This stretch of target surface sets a mixed chemical problem. A greasy patch lies beside a lone acid, a cluster of basic side chains and a loop that offers mostly its backbone. A binder has to bury oil against oil, answer charges with opposite charges, and find polar partners for the loop, all with one set of side chains.

The target is an AAA domain-containing protein from Prevotella amnii; the binder is an antibody Fv, made of a VH and a VL chain. Every structure and every outcome below is computed, and nothing has been measured in the laboratory.

Target sequence: MLLTYQNIDGLTRTGVYISAILAGTLVAERLQTEQTLGLDVTANPKGMAVLHYDTEQSEAQLQENLGKTLRRAGVESVPQFYHSLYLASLSRKDRLKIIRESMALFHHRHGGIHLVVIDGIADLIL

Starting design: VH: EVQLQESGPSLVKPSQTLSLTCSVTGVSIIITSWNWIRKFPGNKFEYMGYIRSPINIVYNPSLKSRISFTRDTSKNQFYLKLNSVTTEDTATYYCAIDFLAIWGAGTTVTVSS VL: DVVMTQSPVSLPVSLGDQASISCRSSQSLLDKYGNNYLHWFLQKPGQSPKLLIYKASNRESGVPDRFSGSGSGTDFTFKISRVEAEDLGVYFCFQYFTSERTFGGGTKLEIK

Co-folded model of the target and the binder:
């Protein structure tokens, strides 16, 4: 499953919805929709890879946001299948290369990919 | 294809710092965790830890006071420093990707006066 | 600290024999998703270790089907259905359930 995201003028709370989607994929049993802002998020009973690529935020900001996602999911530690990659300091070409290489690696390591989130997809195209 | 190669001194004197380099080709070191392992005489392995990023480093607790990992993404290399070595640190040192799917060739380090 | 206990230490065999190696963990390596975080490696003389079995029971690409892994939780078994000369070397298990990743003591597979 692939989720792409682009900031659009006038949208608020977009980061909170990404956190809710991620939280729902970090657990083996489906969260109640109240915990995921009304979203029906497919749980991850096989522990397949969940990949979060970010082209806008610092590594420190991603770690802070991960803490919020873990609290929403009701888990105390980052699952081994979750990977967040900081791409903001890379060229567009290098970002695409890293996404392809890391998807192949983590597909193999975790027996498949459950979710890919690309935050800032326009930075890959332009 | 992913390849790893260890490099560094083959002989280090006691009380000095051991410094090793792992050079990686075929994949960027940004994407995952990168490991150091050593094998003592007698076929005993010890996992030394991993670096995933400058703020995501895990050390073997038995080594934590003496060990540090760094990386250089522009050179696609990652590094081991082990301070205050003794003859008990004599081993073959390996680097490896991720959950040890691919290992380097290994480099033998002898600690001797 | 997760202790991995591997037996036997040495396993003398004749070519064509079955071989069986045990690995026991001091705590469960099974997560809530049904994954056992245990690998099996072979190190042949003069070579770097090679991954044979990942997540307790899955053969790595290019590994012959005479190699298999089984077990769950704390007790794991590695088997060779018919030993060939190229299989000789030291086998070891490795747990990566905890961030303090640990190895078994190794089993030397050698000719009688």

Residues are numbered sequentially along each chain. On the target, L85, L90, I98, L105 and F106 form the greasy patch, E59 is the acid, R109 is the key basic residue with H108 and H110 beside it, and A28 and N44 to G47 belong to loops. In the starting model, VH covers the greasy patch, E59 and R109, while VL Y33 reaches into the loops.

Each mutant is built on the incumbent, the best design so far, and compared with it. A mutant predicted to be better becomes the new incumbent; otherwise its edits are dropped.

## VH D98→N

What happens when D98, in CDR-H3, swaps its acid for the matching amide?

Result: The edit is predicted to be harmful, and the incumbent stays. D98 forms a salt bridge with target R109. N98 is close in size but has no charge, and the model can't place it with confidence. The likely reason is the loss of that charge pairing.

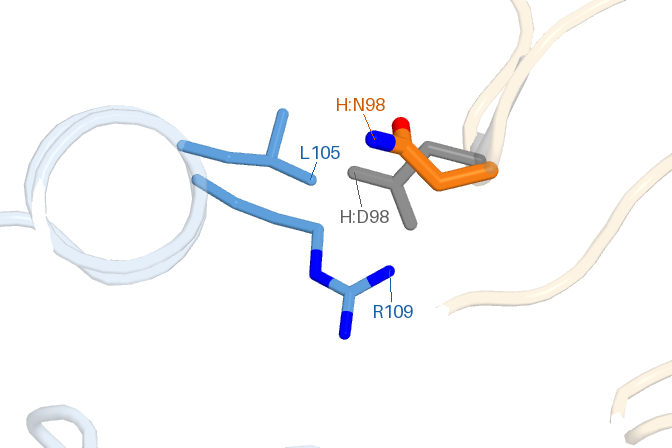
VH D98→N laid onto the earlier design's pose, with the old side chain in gray, the new one in orange and target L105 and R109 in blue. Each close-up shows one of several predicted models, with close polar atoms joined by dashes; the discussion ignores those that don't recur across predictions.

## VL Y96→F

Does Y96, in CDR-L3, need its hydroxyl group?

Result: The modelled interaction gets weaker, so Y96 is kept. Its listed contact is a hydrogen bond from its own backbone to target Q80, which a side-chain edit does not remove directly. F96 has no dependable position in the model. The contacts alone don't explain the drop.

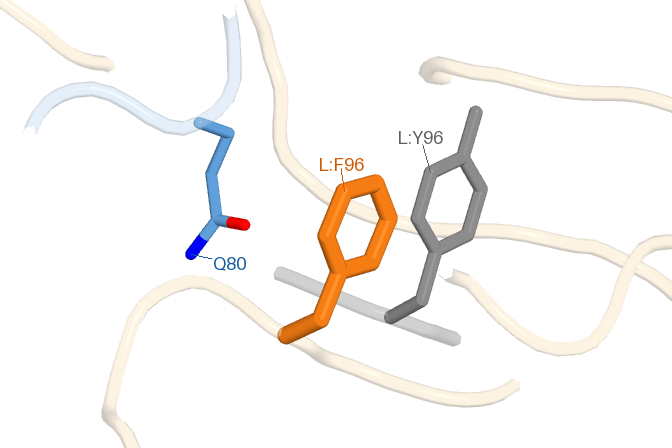
VL Y96→F beside target Q80.

## VH N56→D

What does a negative charge do at position 56, in CDR-H2?

Result: The modelled interaction gets stronger, and D56 joins the incumbent. Neither N56 nor D56 keeps a lasting contact with the target. The edit adds a charge at nearly constant size, but the contacts don't show how that helps.

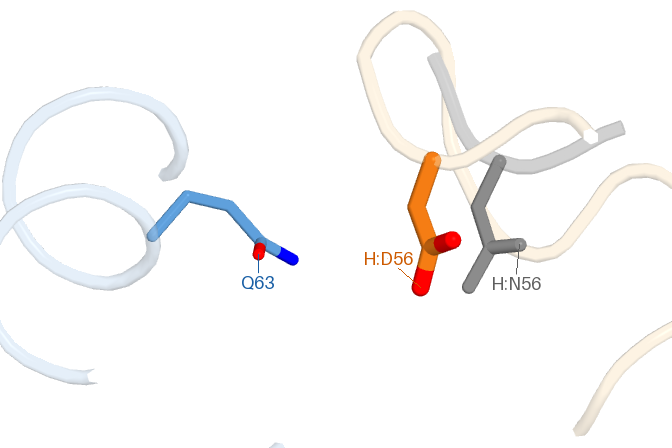
VH N56→D, with target Q63 nearby.

## VH I55→L

Can I55, in CDR-H2, be exchanged for its isomer leucine?

Result: This edit is predicted to be harmless, with no real change either way, and the incumbent keeps I55. Isoleucine rests against target E59, A60 and Q63. Leucine still covers E59 and A60, and its backbone hydrogen-bonds to E59 and Q63. The two side chains are equally large and equally greasy, which probably explains the tie.

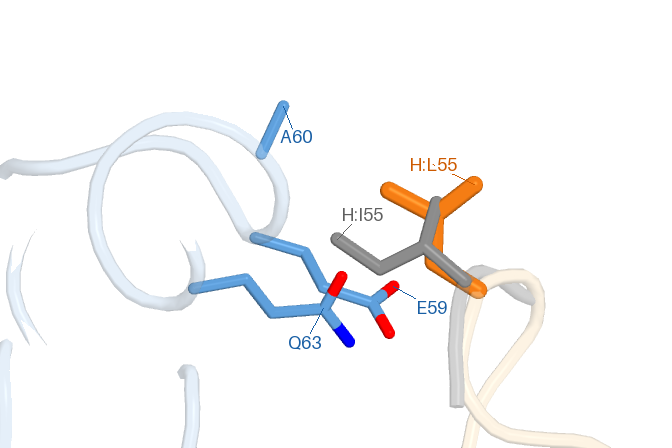
VH I55→L against target E59, A60 and Q63.

## VL Y37→I

Will a greasy side chain without a ring serve at Y37, in CDR-L1?

Result: No; the edit is predicted to be harmful, and Y37 stays. The tyrosine lies against target Q80, whereas I37 has no trustworthy placement. Isoleucine lacks both the aromatic ring and the hydroxyl, and losing one or both may cost the contact with Q80.

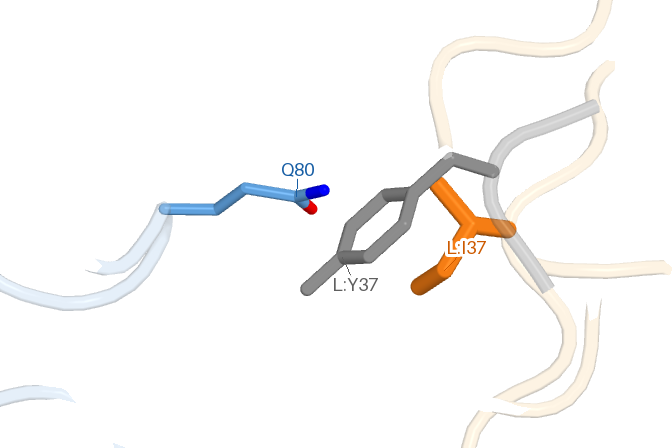
VL Y37→I beside target Q80.

## VL N35→H

What does histidine do in place of N35, in CDR-L1?

Result: The edit is predicted to be helpful, and H35 is carried forward. N35 only grazes target K46. The H35 side chain hydrogen-bonds to the backbone of K46 and also rests on G47. A larger side chain that is still polar plausibly suits a loop that presents its backbone.

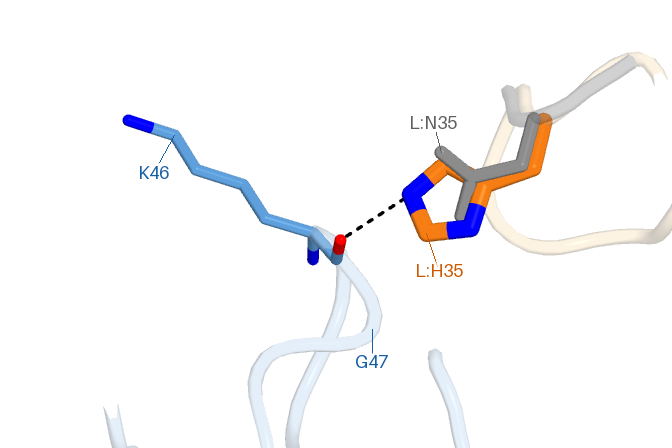
VL N35→H at target K46 and G47.

## VL E100→P

How does the design respond to proline at E100, in CDR-L3?

Result: The modelled interaction gets weaker, and E100 is retained. Neither residue has a lasting target contact. The one listed loss is on the other chain, where VH V27 no longer touches target E101. Proline stiffens a backbone, so a change in loop shape is possible, but the contacts don't establish it.

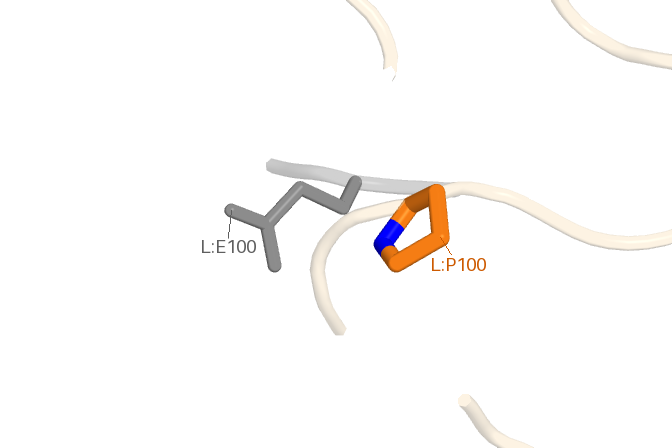
VL E100→P, with no target residue close enough to be drawn.

## VH D56→A/VH D98→N/VL K55→R

What if D56 loses its charge, D98 becomes an amide again, and K55, in CDR-L2, becomes arginine?

Result: Together the edits are predicted to be strongly harmful, and all three are dropped. In the incumbent, D98 holds its salt bridge with target R109, D56 brushes Q63, and K55 brushes R109 and H110. None of the replacements is placed reliably. D98→N was harmful by itself on the starting design, so losing that charge probably contributes here; the shares of the other two can't be separated.

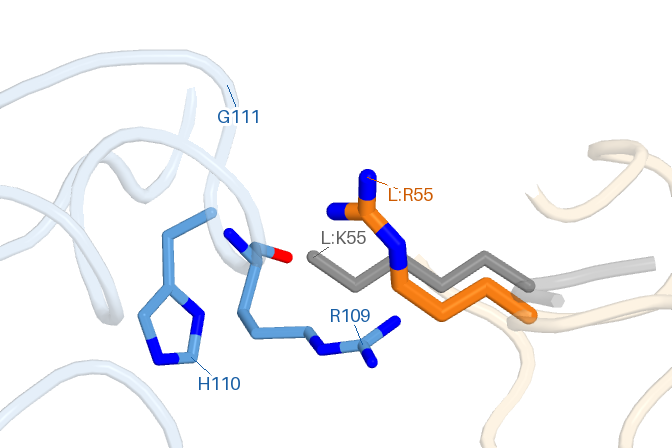
VL K55→R near target R109, H110 and G111.

## VH S28→K/VH T32→F/VH S53→K

Can two lysines and a phenylalanine replace small polar residues in CDR-H1 (S28, T32) and CDR-H2 (S53)?

Result: This mutant is predicted to be far worse, and the incumbent is unchanged. S28 sits against target I98, T32 against L105 and F106, and S53 hydrogen-bonds to E59. The model is unsure where any of the three new side chains goes. A lysine charge beside greasy I98 may be part of the trouble, but no single edit can be blamed.

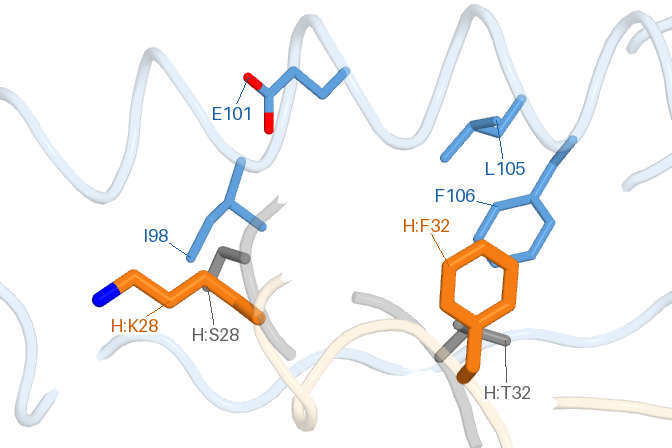
VH T32→F and S28→K around target I98, E101, L105 and F106.

## VH R52→K/VH F99→N/VL Y37→F

What follows from trimming R52 (CDR-H2) to lysine, F99 (CDR-H3) to asparagine, and Y37 to phenylalanine?

Result: The modelled interaction gets weaker, and none of the edits is kept. Locally, little moves: N99 still touches target R109, F37 still covers Q80, and K52 grazes H83 as R52 did, along with S84. The losses lie elsewhere, where VH V27 leaves E101, VH T32 leaves L105, and VL H35 gives up its hydrogen bond to the K46 backbone. Which edit causes them is unresolved.

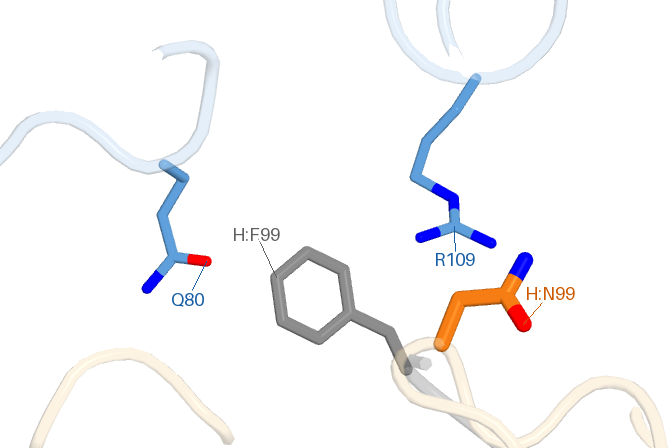
VH F99→N beside target Q80 and R109.

## VH S28→N/VH I31→Y/VH R52→S

Does the VH surface accept asparagine at S28, tyrosine at I31 and serine at R52?

Result: The combination is predicted to be strongly harmful, so the incumbent stands. I31, in CDR-H1, is buried against target L85, I98, S102 and L105; S28 touches I98, and R52 skims H83. All three replacements lack a confident position. Tyrosine is bulkier and more polar than isoleucine, which may not suit this greasy patch, though the edits were never separated.

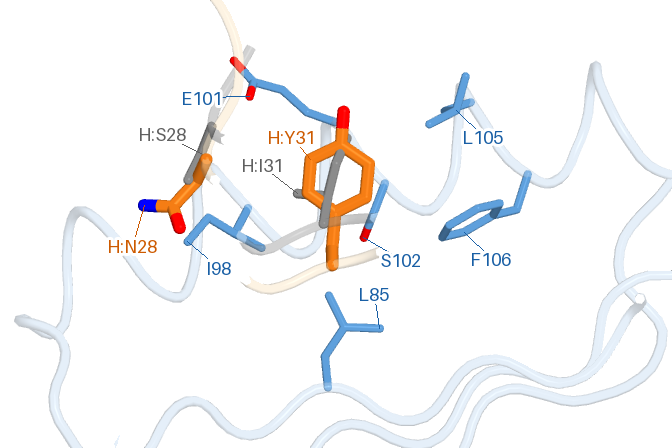
VH I31→Y and S28→N around target L85, I98, E101, S102, L105 and F106.

## VH I55→L, on the newer incumbent

Does the leucine swap behave differently now that D56 and H35 are in place?

Result: It is again predicted to be harmless, with no clear gain, and I55 remains. Isoleucine touches target E59, A60 and Q63; leucine touches E59 and A60 and adds a backbone hydrogen bond to E59. As before, equal size and greasiness offer a simple explanation.

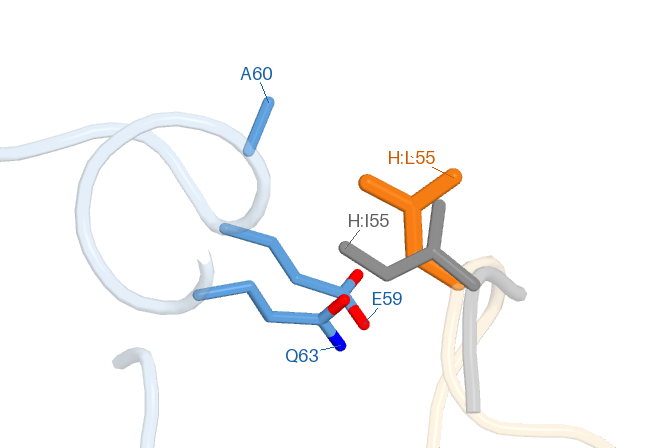
VH I55→L with target E59, A60 and Q63.

## VH S53→G

What is lost when S53, in CDR-H2, gives up its side chain?

Result: The edit is predicted to be harmful, and S53 stays. Serine hydrogen-bonds to target E59, while G53 has no lasting contact. P54 moves onto E59 and framework R71 forms a salt bridge with it, but I55 leaves E59 and V27 leaves E101. Glycine has no polar side chain to offer the acid, and the new contacts apparently don't make up for that.

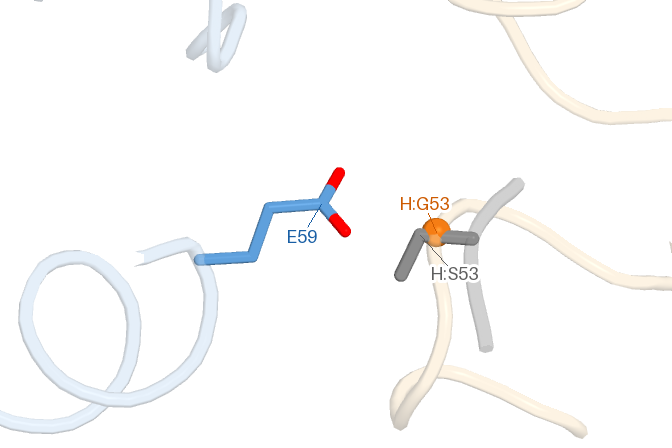
VH S53→G facing target E59.

## VH P54→K

Does a positive charge at P54, in CDR-H2, find the nearby acid?

Result: The edit is predicted to be harmless, leaving the interaction about as it was, and P54 is kept. Proline barely reaches target E59, and so does lysine. Opposite charges could attract, yet the model shows no firmer contact, which fits the flat outcome.

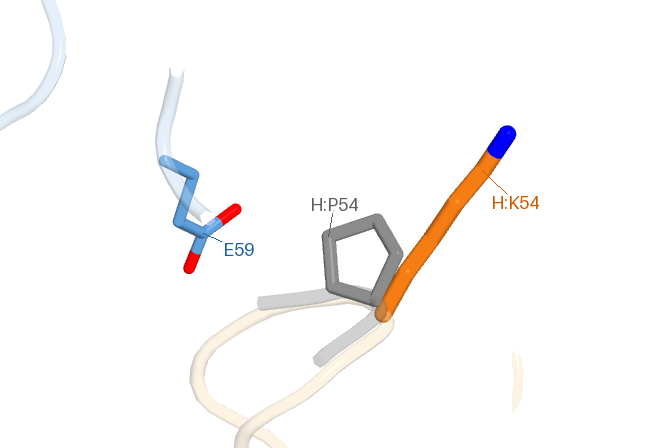
VH P54→K near target E59.

## VH W34→Q/VH P54→K/VH I55→L

What happens when W34, in CDR-H1, becomes glutamine alongside the lysine and leucine edits?

Result: The modelled interaction gets stronger, and all three edits enter the incumbent. Position 34 has no lasting target contact before or after, K54 still only skims target E59, and L55 keeps E59 but not A60 or Q63. Elsewhere, I31 trades L85 and L105 for F106, D98 gains L105, F99 gains H83, and V27 loses E101. P54→K and I55→L were each neutral alone on this same incumbent, so the gain comes from W34→Q or from the combination; W34→Q was not tried alone.

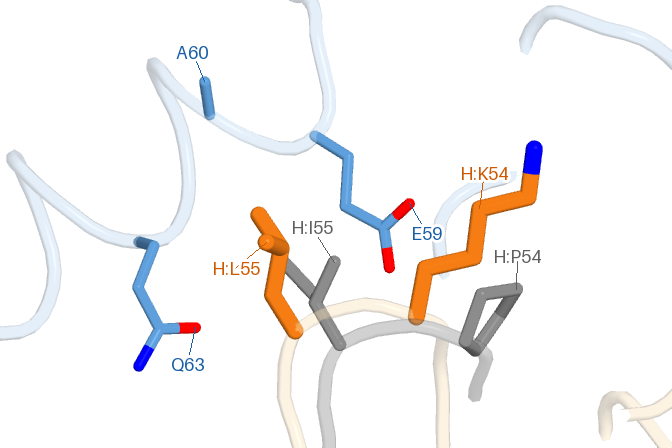
VH I55→L and P54→K near target E59, A60 and Q63.

## VH S33→A

What does removing the hydroxyl from S33, in CDR-H1, do?

Result: The edit is predicted to be helpful, and A33 is carried forward. Neither residue keeps a contact with the target, but T32 and F99 both gain contact with target F106. The benefit therefore looks indirect, perhaps through a small shift of neighboring residues.

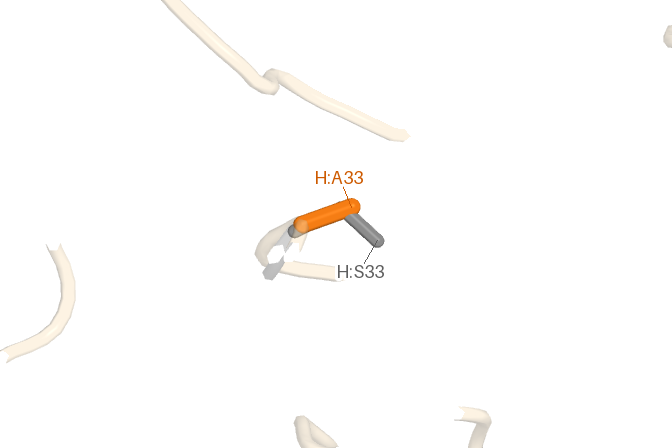
VH S33→A, with no target residue close enough to be drawn.

## The best design

The overall best is this incumbent, carrying VH S33→A, W34→Q, P54→K, I55→L and N56→D with VL N35→H. It is predicted to be far better than the starting design, though confidence in its modelled interface is only moderate.

Final design: VH: EVQLQESGPSLVKPSQTLSLTCSVTGVSIIITAQNWIRKFPGNKFEYMGYIRSKLDIVYNPSLKSRISFTRDTSKNQFYLKLNSVTTEDTATYYCAIDFLAIWGAGTTVTVSS VL: DVVMTQSPVSLPVSLGDQASISCRSSQSLLDKYGHNYLHWFLQKPGQSPKLLIYKASNRESGVPDRFSGSGSGTDFTFKISRVEAEDLGVYFCFQYFTSERTFGGGTKLEIK

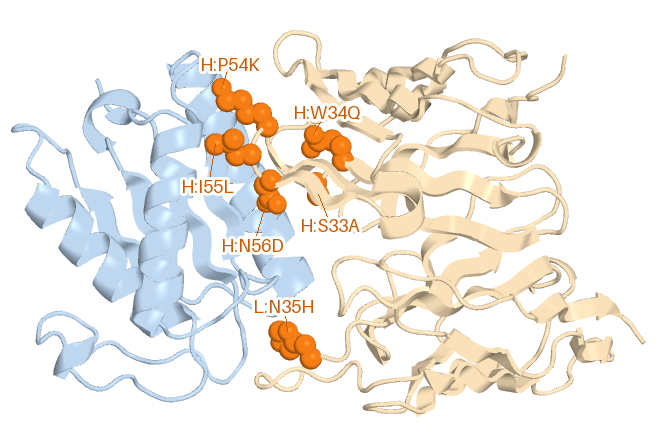
The whole final complex, with the target in pale blue, the binder in pale orange and the side chains that differ from the start shown as orange spheres.

## What this target wants from a binder

The predictions favor a negative charge facing target R109. VH D98 supplies it, and losing that charge is harmful alone and also features in a much worse combination. VL E60 forms a second salt bridge with R109 in the final model, but it was never edited.

Target E59 favors a polar partner. S53 serves in the incumbents, glycine there is harmful, and lysine appears only in a failed combination. In the final model, R71 pairs with E59 instead. Next door, position 55 accepts either isoleucine or leucine.

The greasy patch favors greasy cover from VH I30 and I31, with F99 reaching F106. Tyrosine at 31 and asparagine at 99 each fared badly, but only in company, so caution there is reasonable rather than proven.

On VL, histidine at 35 is favored for the K46 backbone and G47, and Y33 makes many loop contacts, though it was never tested. Tyrosine is favored at 37 over isoleucine and at 96 over phenylalanine; phenylalanine at 37 remains unresolved. Proline at 100 is best avoided.

Finally, residues without direct contacts matter too. D56 and A33 are each predicted to help for reasons the contacts only partly show, and Q34 may do so as well.